Substitutions in a nanobody against a Weissella helix-turn-helix protein

The target is a DNA-binding helix-turn-helix protein from Weissella: MQLGEKITKLRQKMRMNQGEFARLIHVHQSTVSRYERNHIRPDTDTLLILSSLAEVSIHEFLSNRGE

The starting nanobody, numbered sequentially along its chain: EVQLVESGGGLVQPGGSLRLSCAASGSISSFTLTAWYRQAPGKGRELVAGIIARDITTYADSVKGRFTISRDNAKNTLYLQMNSLRPEDTAVYYCAFYSYSRETGEPTFYWGQGTLVTVSS

Computed backbone of the complex, before any changes:
């Protein structure tokens, strides 16, 4: 599973739209859209937030295993 | 199911301070997100501050440096310390907790009923 898809699934698990999720992780809504389409990769600080919301390590969150 | 009760709202002058409390009927340490939202008249509900997982805090840009979120897991209480209050901070403040039930597989947001904060001369 690619990173963008993992981010989409995390957001949907939390029942948030992209705007709400963007506000939660302190990015613009368009940035969330770009993350989810694999157009850009989140920086390290954002990956820490995302992996914490997903309750896994950054290493596990970035892993292709568990797809 | 957890019940959330906000308190600490009231009328305060610009530049003043208030501390909001959100008492939970059960343990708050298992929630992935514990947060404060606010809704001003005629506006949508917006995130003010949150604690993600154990210790990652997030704040709306408009409150950074003025508001501090914290929690006391032993008392099952989430706090919002609001300093340097402005008329624009006038809103109903809600606490919200997010959890994912491993037992049912269902994500759930729990919301309090809100506490009014009015910042006015």
């Amino acid at each position: 599973m690619q990173l963008g898809e993992k981010i989409t699934k995390l957001r949907q698990k939390m029942r948030m739209n992209q705007g709400e999720f963007a506000r939660l992780i302190h990015v613009h809504q368009s940035t969330v859209s770009r993350y989810e389409r694999n157009h850009i990769r989140p920086d390290t600080d954002t990956l820490l937030i995302l992996s914490s919301l997903a309750e896994v390590s950054i290493h596990e969150f970035l892993s292709n295993r568990g797809e | 199911e957890v019940q959330l009760v906000e308190s600490g709202g009231g009328l305060v002058q610009p530049g003043g301070s208030l501390r909001l409390s959100c008492a939970a009927s059960g343990s708050i340490s298992s929630f992935t997100l514990t947060a404060w939202y606010r809704q001003a008249p005629g506006k949508g509900r917006e995130l003010v501050a949150g604690i993600i997982a154990r210790d990652i805090t997030t704040y709306a840009d408009s409150v950074k440096g003025r508001f501090t979120i914290s929690r006391d897991n032993a008392k099952n209480t989430l706090y919002l310390q609001m300093n340097s209050l402005r008329p624009e901070d006038t809103a109903v403040y809600y606490c919200a907790f997010y959890s994912y039930s491993r037992e049912t597989g269902e994500p759930t947001f729990y919301w309090g009923q809100g506490t009014l904060v009015t910042v006015s001369s």

Every structure and every rise or fall in binding described here is a computational prediction, untested by experiment.

1. What does L33V/Y59N do, shortening a leucine in CDR1 and removing an aromatic ring from CDR2? The starting nanobody has no reliable placement on the target, so neither residue has known contacts. The mutant ranks worse. It too lacks a settled position, leaving the loss unexplained.

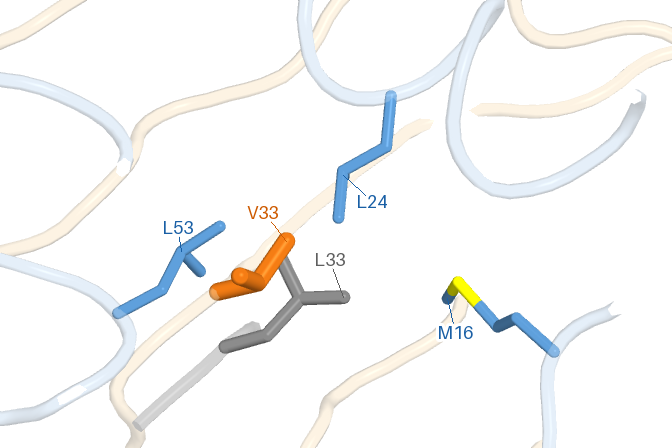
L33V near target Met16, Leu24 and Leu53, with the old side chain gray, the new one orange and the target's residues blue. In every panel, a dashed line is a polar contact in that particular model; the text counts only contacts that most of the models share.

2. How does F109I fare, trading a CDR3 ring with no assignable partner for a branched aliphatic side chain? Predicted affinity is lower. The complex remains too uncertain to suggest why.

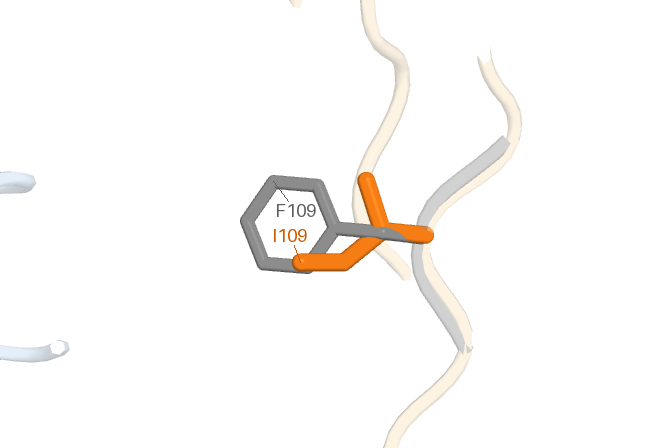
F109I, with no target residue close enough to draw.

3. What follows from A53T/P107Q, which puts polar side chains in CDR2 and CDR3, where contacts are still undefined? By the model, this mutant is less likely to bind. No dependable binding mode emerges, and the starting design remains the parent sequence.

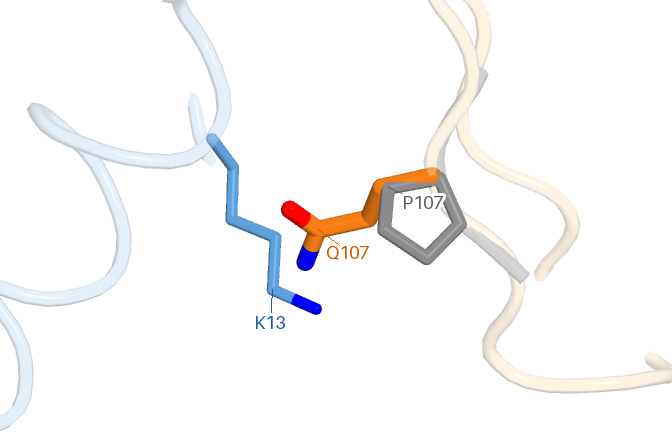
P107Q beside target Lys13.

4. What happens when Y98W enlarges an aromatic residue in CDR3? Tyr98 has no established contacts. The result is a large predicted gain, and the mutant becomes the parent sequence. The nanobody now takes a well-defined position, with Trp98 against Met14 in a target helix. The broad indole probably covers the nonpolar methionine better than tyrosine can.

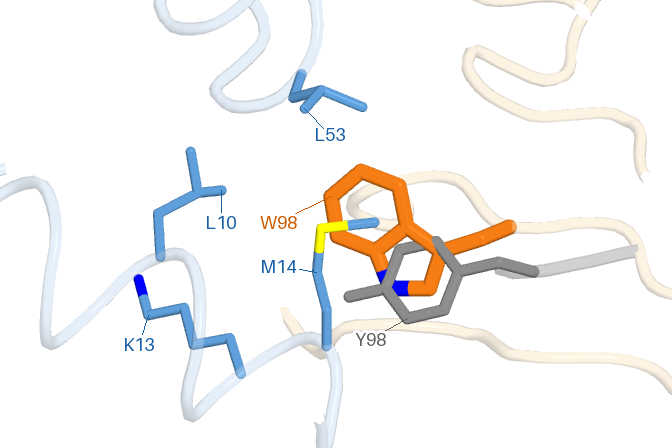
Y98W among target Leu10, Lys13, Met14 and Leu53.

5. How does T57I/P107G compare? Thr57 in CDR2 has no lasting contact, while Pro107 in CDR3 rests against target Lys13. The mutant ranks worse. Ile57 finds no partner, and Gly107 only grazes target Lys13 and Arg15. Binder Ile56 and Phe109 pick up target Leu48 and Met16, respectively, but binder Thr58 loses its hydrogen bond to the backbone of target Arg23. The lost bond and proline contact may outweigh the new packing.

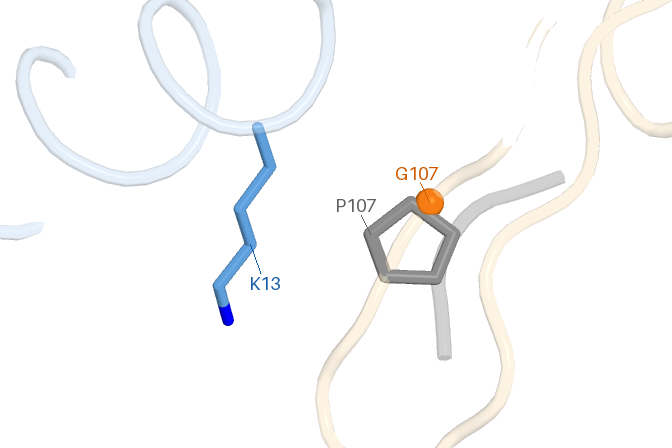
P107G beside target Lys13.

6. What is the effect of L33D/S99T? Leu33 lies against target Leu24, and Ser99 in CDR3 hydrogen-bonds to target Glu55. Predicted affinity is far lower, and the nanobody can no longer be placed reliably. Burying a carboxylate against leucine is a plausible cause, although S99T may contribute.

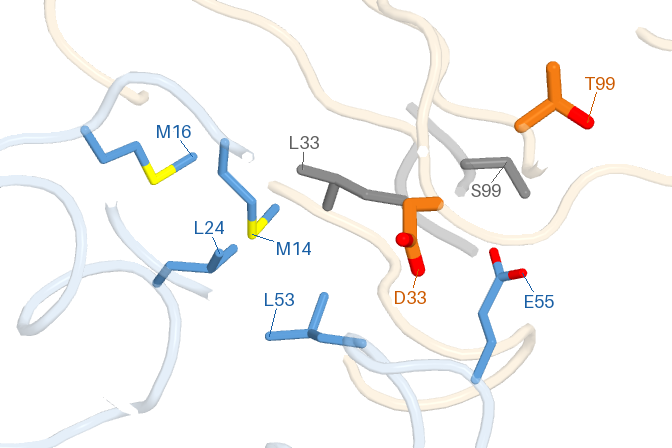
L33D/S99T overlaid on the parent complex, near target Met14, Met16, Leu24, Leu53 and Glu55.

7. Does E106V matter, given that Glu106 in CDR3 has no regular partner on the target? It brings a predicted loss. Val106 has no partner either, while binder Arg102 gains a salt bridge to target Glu60 and binder Phe109 meets target Met14. These added contacts do not explain the result.

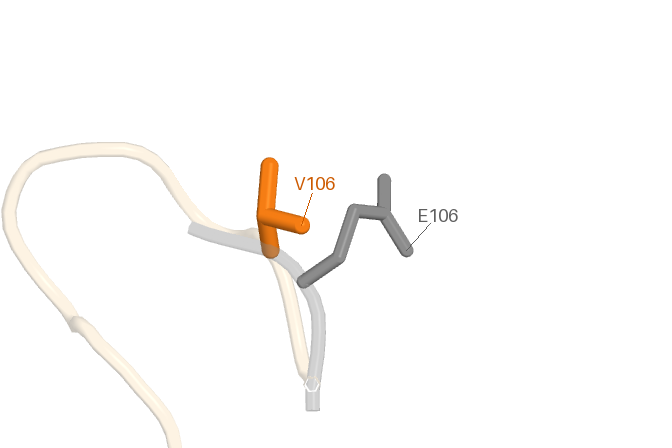
E106V, with no target residue within drawing range.

8. Where does L33R/Y100F rank? Leu33 touches target Leu24, while Tyr100 in CDR3 lies against target Lys13 and Glu55 and bonds to the latter through its own backbone. The mutant ranks far worse and has no dependable binding mode. A long, charged arginine may suit the leucine contact poorly, and the missing tyrosine hydroxyl could also count.

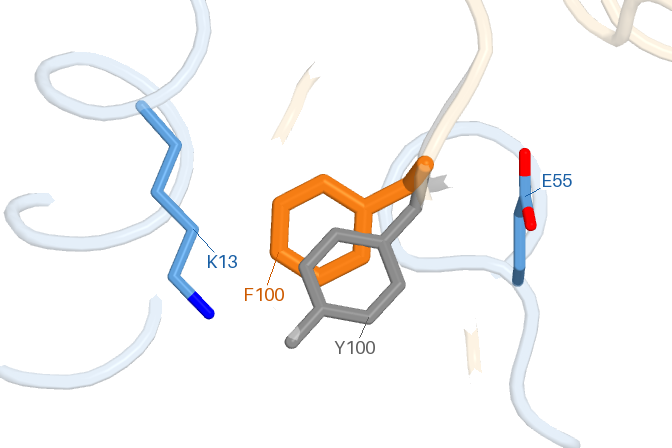
Y100F overlaid on the parent complex, near target Lys13 and Glu55.

9. What does T58E do in CDR2? Thr58 hydrogen-bonds to the backbone of target Arg23 and Leu24 and also sits against Leu24. The model finds the mutant much less likely to bind, and its placement becomes uncertain. Glutamate is longer, charged and has no hydroxyl to donate a hydrogen bond, so it probably cannot reproduce this close fit.

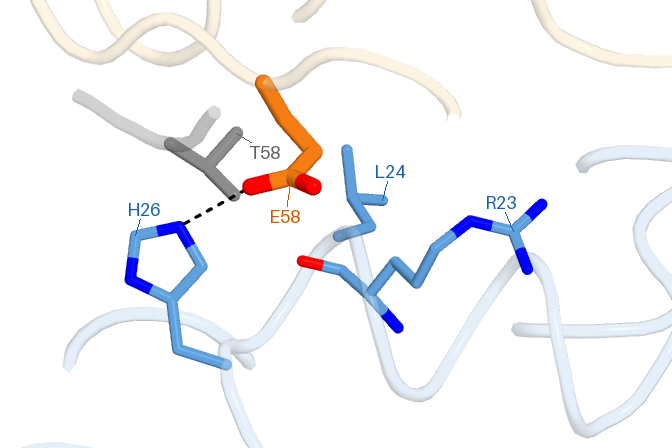
T58E near target Arg23, Leu24 and His26.

10. What about L33V/Y100Q, which alters the contacts with target Leu24 (from Leu33) and target Lys13 and Glu55 (from Tyr100) without adding charge? The predicted loss is large, and no clear arrangement of the complex remains. Valine has less reach and glutamine lacks a ring, so either could weaken the packing.

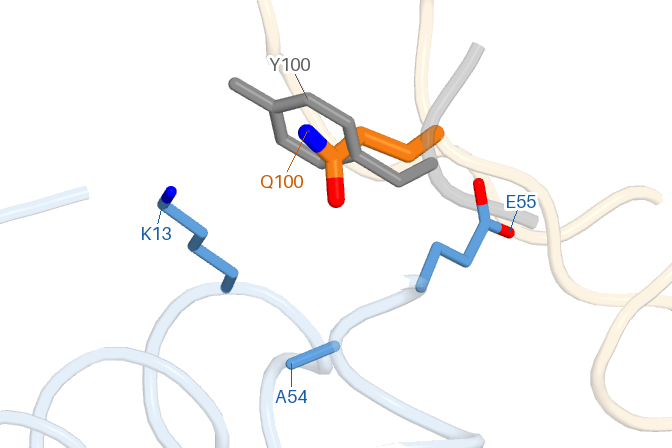
Y100Q overlaid on the parent complex, near target Lys13, Ala54 and Glu55.

11. How does the interface respond to I52L, an exchange of isomers in CDR2? Ile52 nestles against target Leu24 and Leu53. Predicted affinity is much lower, and the nanobody loses its defined position. Since size and hydrophobicity hardly change, the fit probably depends on where the side chain branches.

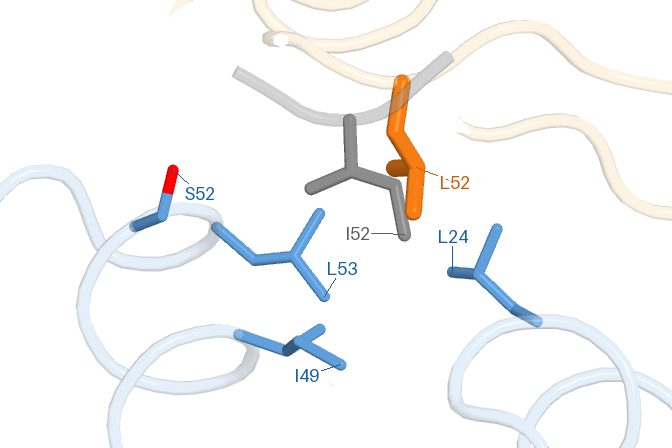
I52L among target Leu24, Ile49, Ser52 and Leu53.

12. What does T57I do on its own? Thr57 makes no persistent contact with the target. The mutant ranks worse. Ile57 makes none either, but its neighbor Thr58 loses the hydrogen bond to the backbone of target Leu24. Both mutants carrying T57I lose a Thr58 bond, which suggests that position 57 helps align this part of CDR2.

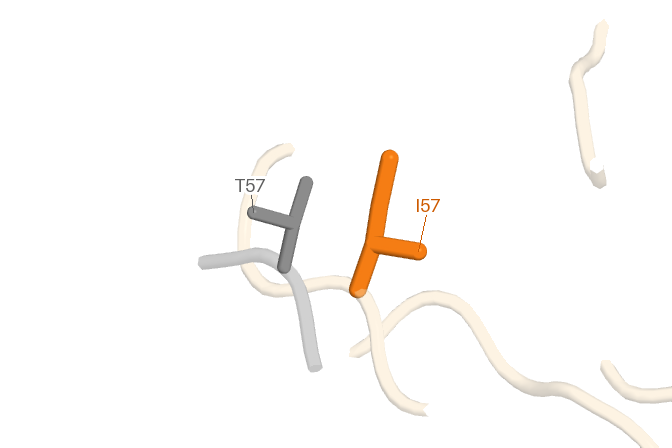
T57I, with no target residue near enough to show.

13. What comes of T58V/P107I? Thr58 bonds to the target backbone at Arg23 and Leu24, and Pro107 leans on target Lys13. This mutant is far less likely to bind, by the model, and its contacts cannot be assigned. Valine keeps threonine's shape without its hydroxyl, so the result fits a need for that group, though P107I may share the blame.

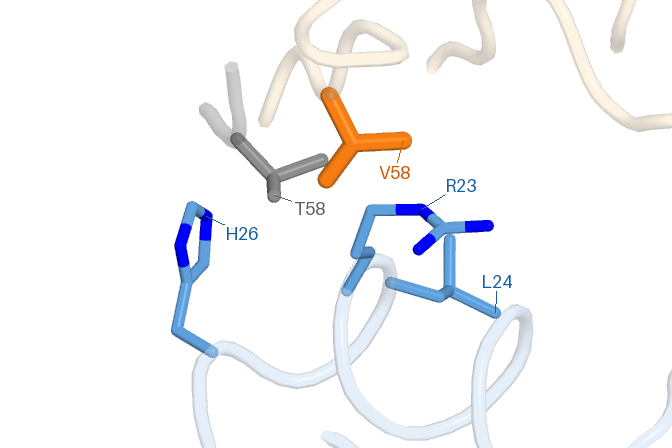
T58V near target Arg23, Leu24 and His26.

14. How does A53S/G105P fare? Ala53 only brushes target Ser52, and Gly105 in CDR3 has no consistent partner. Predicted affinity is higher, and both substitutions join the parent sequence. Ser53 still just brushes target Ser52, and Pro105 grazes target Lys13. Elsewhere in the binder, Trp98 now meets target Lys13, Tyr100 reaches target Leu10, and the Ser101 backbone bonds to target Lys13. Proline may steady a useful loop shape, but its effect is not separated from that of Ser53.

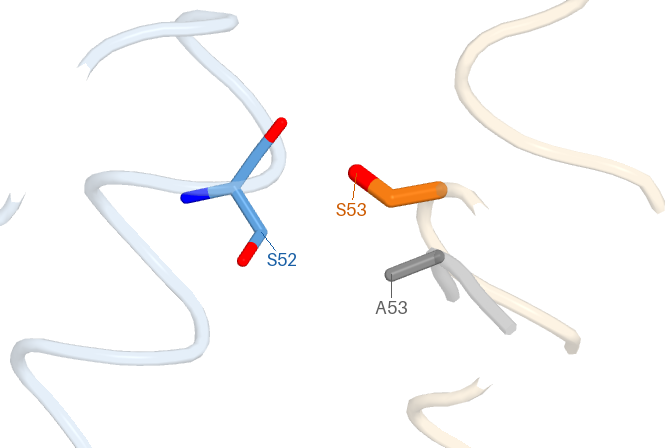
A53S beside target Ser52.

15. What do the conservative CDR3 substitutions Y100F/R102K bring? Tyr100 now contacts target Leu10, Lys13, Ala54 and Glu55, whereas Arg102 has no stable contact. They bring a large predicted loss. Phe100 keeps only a glancing contact with target Glu55, and Lys102 has no steady partner. Binder Thr32 loses its packing against target Glu55, and the bonds from binder Thr58 to target Leu24 and binder Ser101 to target Lys13 disappear. The tyrosine hydroxyl may help seat the ring, although R102K could also matter.

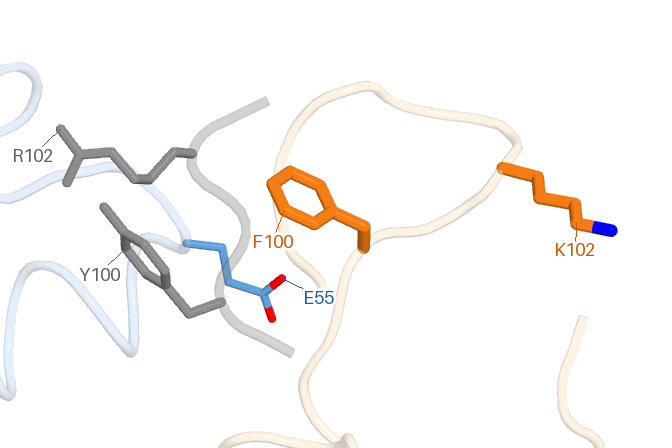
Y100F/R102K with target Glu55.

16. What happens with T32H in CDR1? Thr32 sits against target Leu53 and Glu55 and hydrogen-bonds to the glutamate. The mutant ranks far worse, with no trustworthy placement on the target. An imidazole ring is probably too bulky for a site where threonine supplies both packing and a short hydrogen-bonding group.

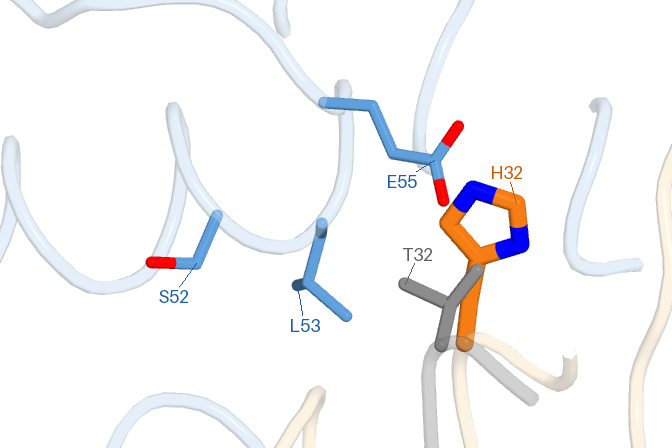
T32H near target Ser52, Leu53 and Glu55.

17. How does S101G/P107A, which gives the CDR3 backbone more freedom, compare? Ser101 bonds through its backbone to target Lys13, and Pro107 no longer has a steady contact. The model rates the mutant more likely to bind, and it becomes the parent sequence. Gly101 keeps the bond, Ala107 forms a backbone-to-backbone bond with the same lysine, and the binder's Tyr100 backbone also bonds to it. Alanine has the amide hydrogen that proline lacks, and glycine may let the loop adjust, so either could contribute.

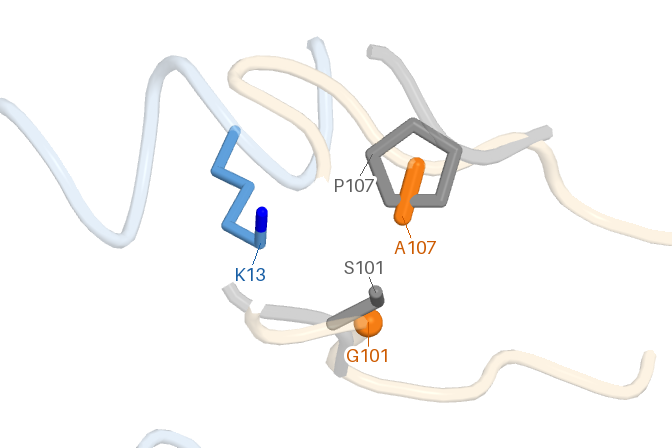
S101G/P107A around target Lys13.

18. What does Y100D do, placing a negative charge near target Lys13? Tyr100 spans target Leu10, Lys13, Ala54 and Glu55. Predicted affinity is far lower. Asp100 touches Lys13 and forms a salt bridge with it, but the ring's other contacts are gone. Binder Gly101, Thr104 and Ala107 lose their backbone bonds to that lysine, though Ala107 now rests against it. A charge pair apparently cannot replace the ring and the loop arrangement it supports.

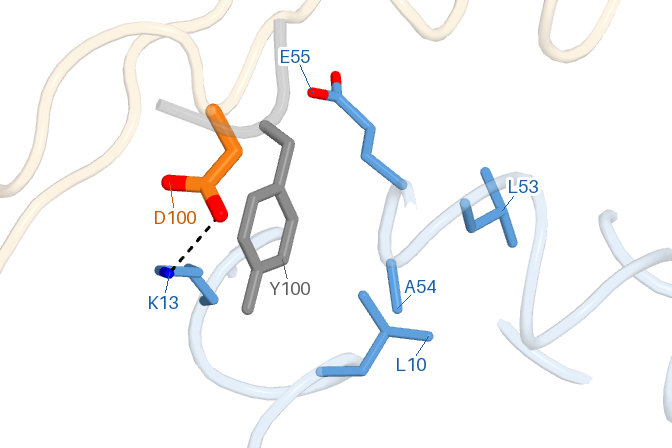
Y100D among target Leu10, Lys13, Leu53, Ala54 and Glu55.

19. What results from R54S/S99K, which moves a positive charge from CDR2 to CDR3? Neither Arg54 nor Ser99 has a lasting target contact in this parent sequence. The outcome is a predicted loss. Neither new residue finds a partner. Binder Ser53 gains a bond to the backbone of target Ser52, while the binder's Tyr100 backbone loses its bond to target Lys13, perhaps because Lys99 disturbs the loop.

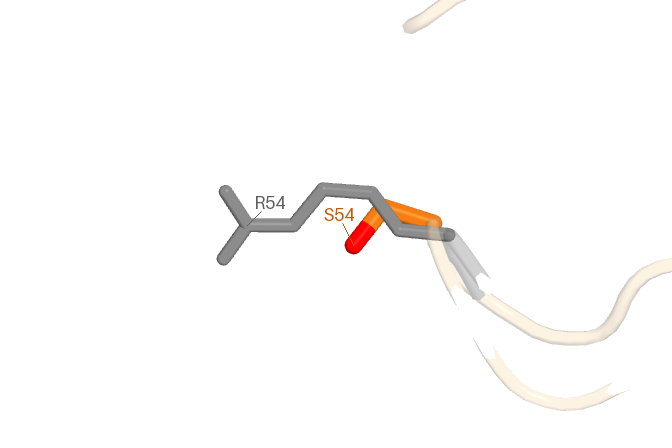
R54S, with no target residue close enough to appear.

The best design overall is mutant 17, which carries A53S/Y98W/S101G/G105P/P107A, ranks far better than the start and has a confidently predicted interface: EVQLVESGGGLVQPGGSLRLSCAASGSISSFTLTAWYRQAPGKGRELVAGIISRDITTYADSVKGRFTISRDNAKNTLYLQMNSLRPEDTAVYYCAFWSYGRETPEATFYWGQGTLVTVSS

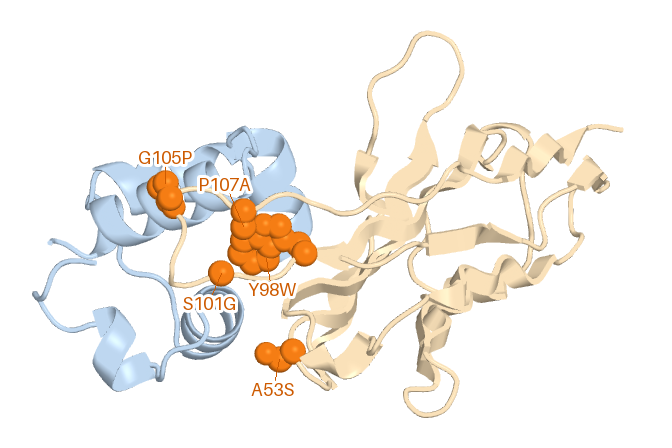
The whole final complex, with the target pale blue, the binder pale orange and the side chains that differ from the start as orange spheres.

The predictions favor a binder that covers this target's nonpolar side chains and hydrogen-bonds around them. In CDR3, that means tryptophan at 98 against target Lys13 and Met14, tyrosine at 100 across target Leu10, Lys13, Ala54 and Glu55, and phenylalanine at 109 against target Met14 and Met16. The favored loop, containing Gly101, Pro105 and Ala107, holds target Lys13 through backbone groups at 100, 101, 104 and 107, while its Arg102 bonds to the backbone of target Glu55.

Elsewhere, the predictions favor closely fitted aliphatic residues and small hydroxyl side chains. Binder Leu33 and framework Leu47 cover target Leu24, binder Ile52 meets target Ser52 and Leu53, and binder Ile56 meets target Leu48. Threonines at binder positions 32 and 58 bond to target Glu55 and the target Leu24 backbone, respectively.

The clearest things to avoid, by the model, are histidine at 32, leucine at 52, glutamate at 58 and aspartate at 100. Replacements of Leu33, and the other replacements of Thr58 and Tyr100, also rank worse, though they appear only in pairs. Hydrophobic substitutions at 57 and 106 lower predicted affinity even without steady target contact, so a position away from the target is not necessarily free to change.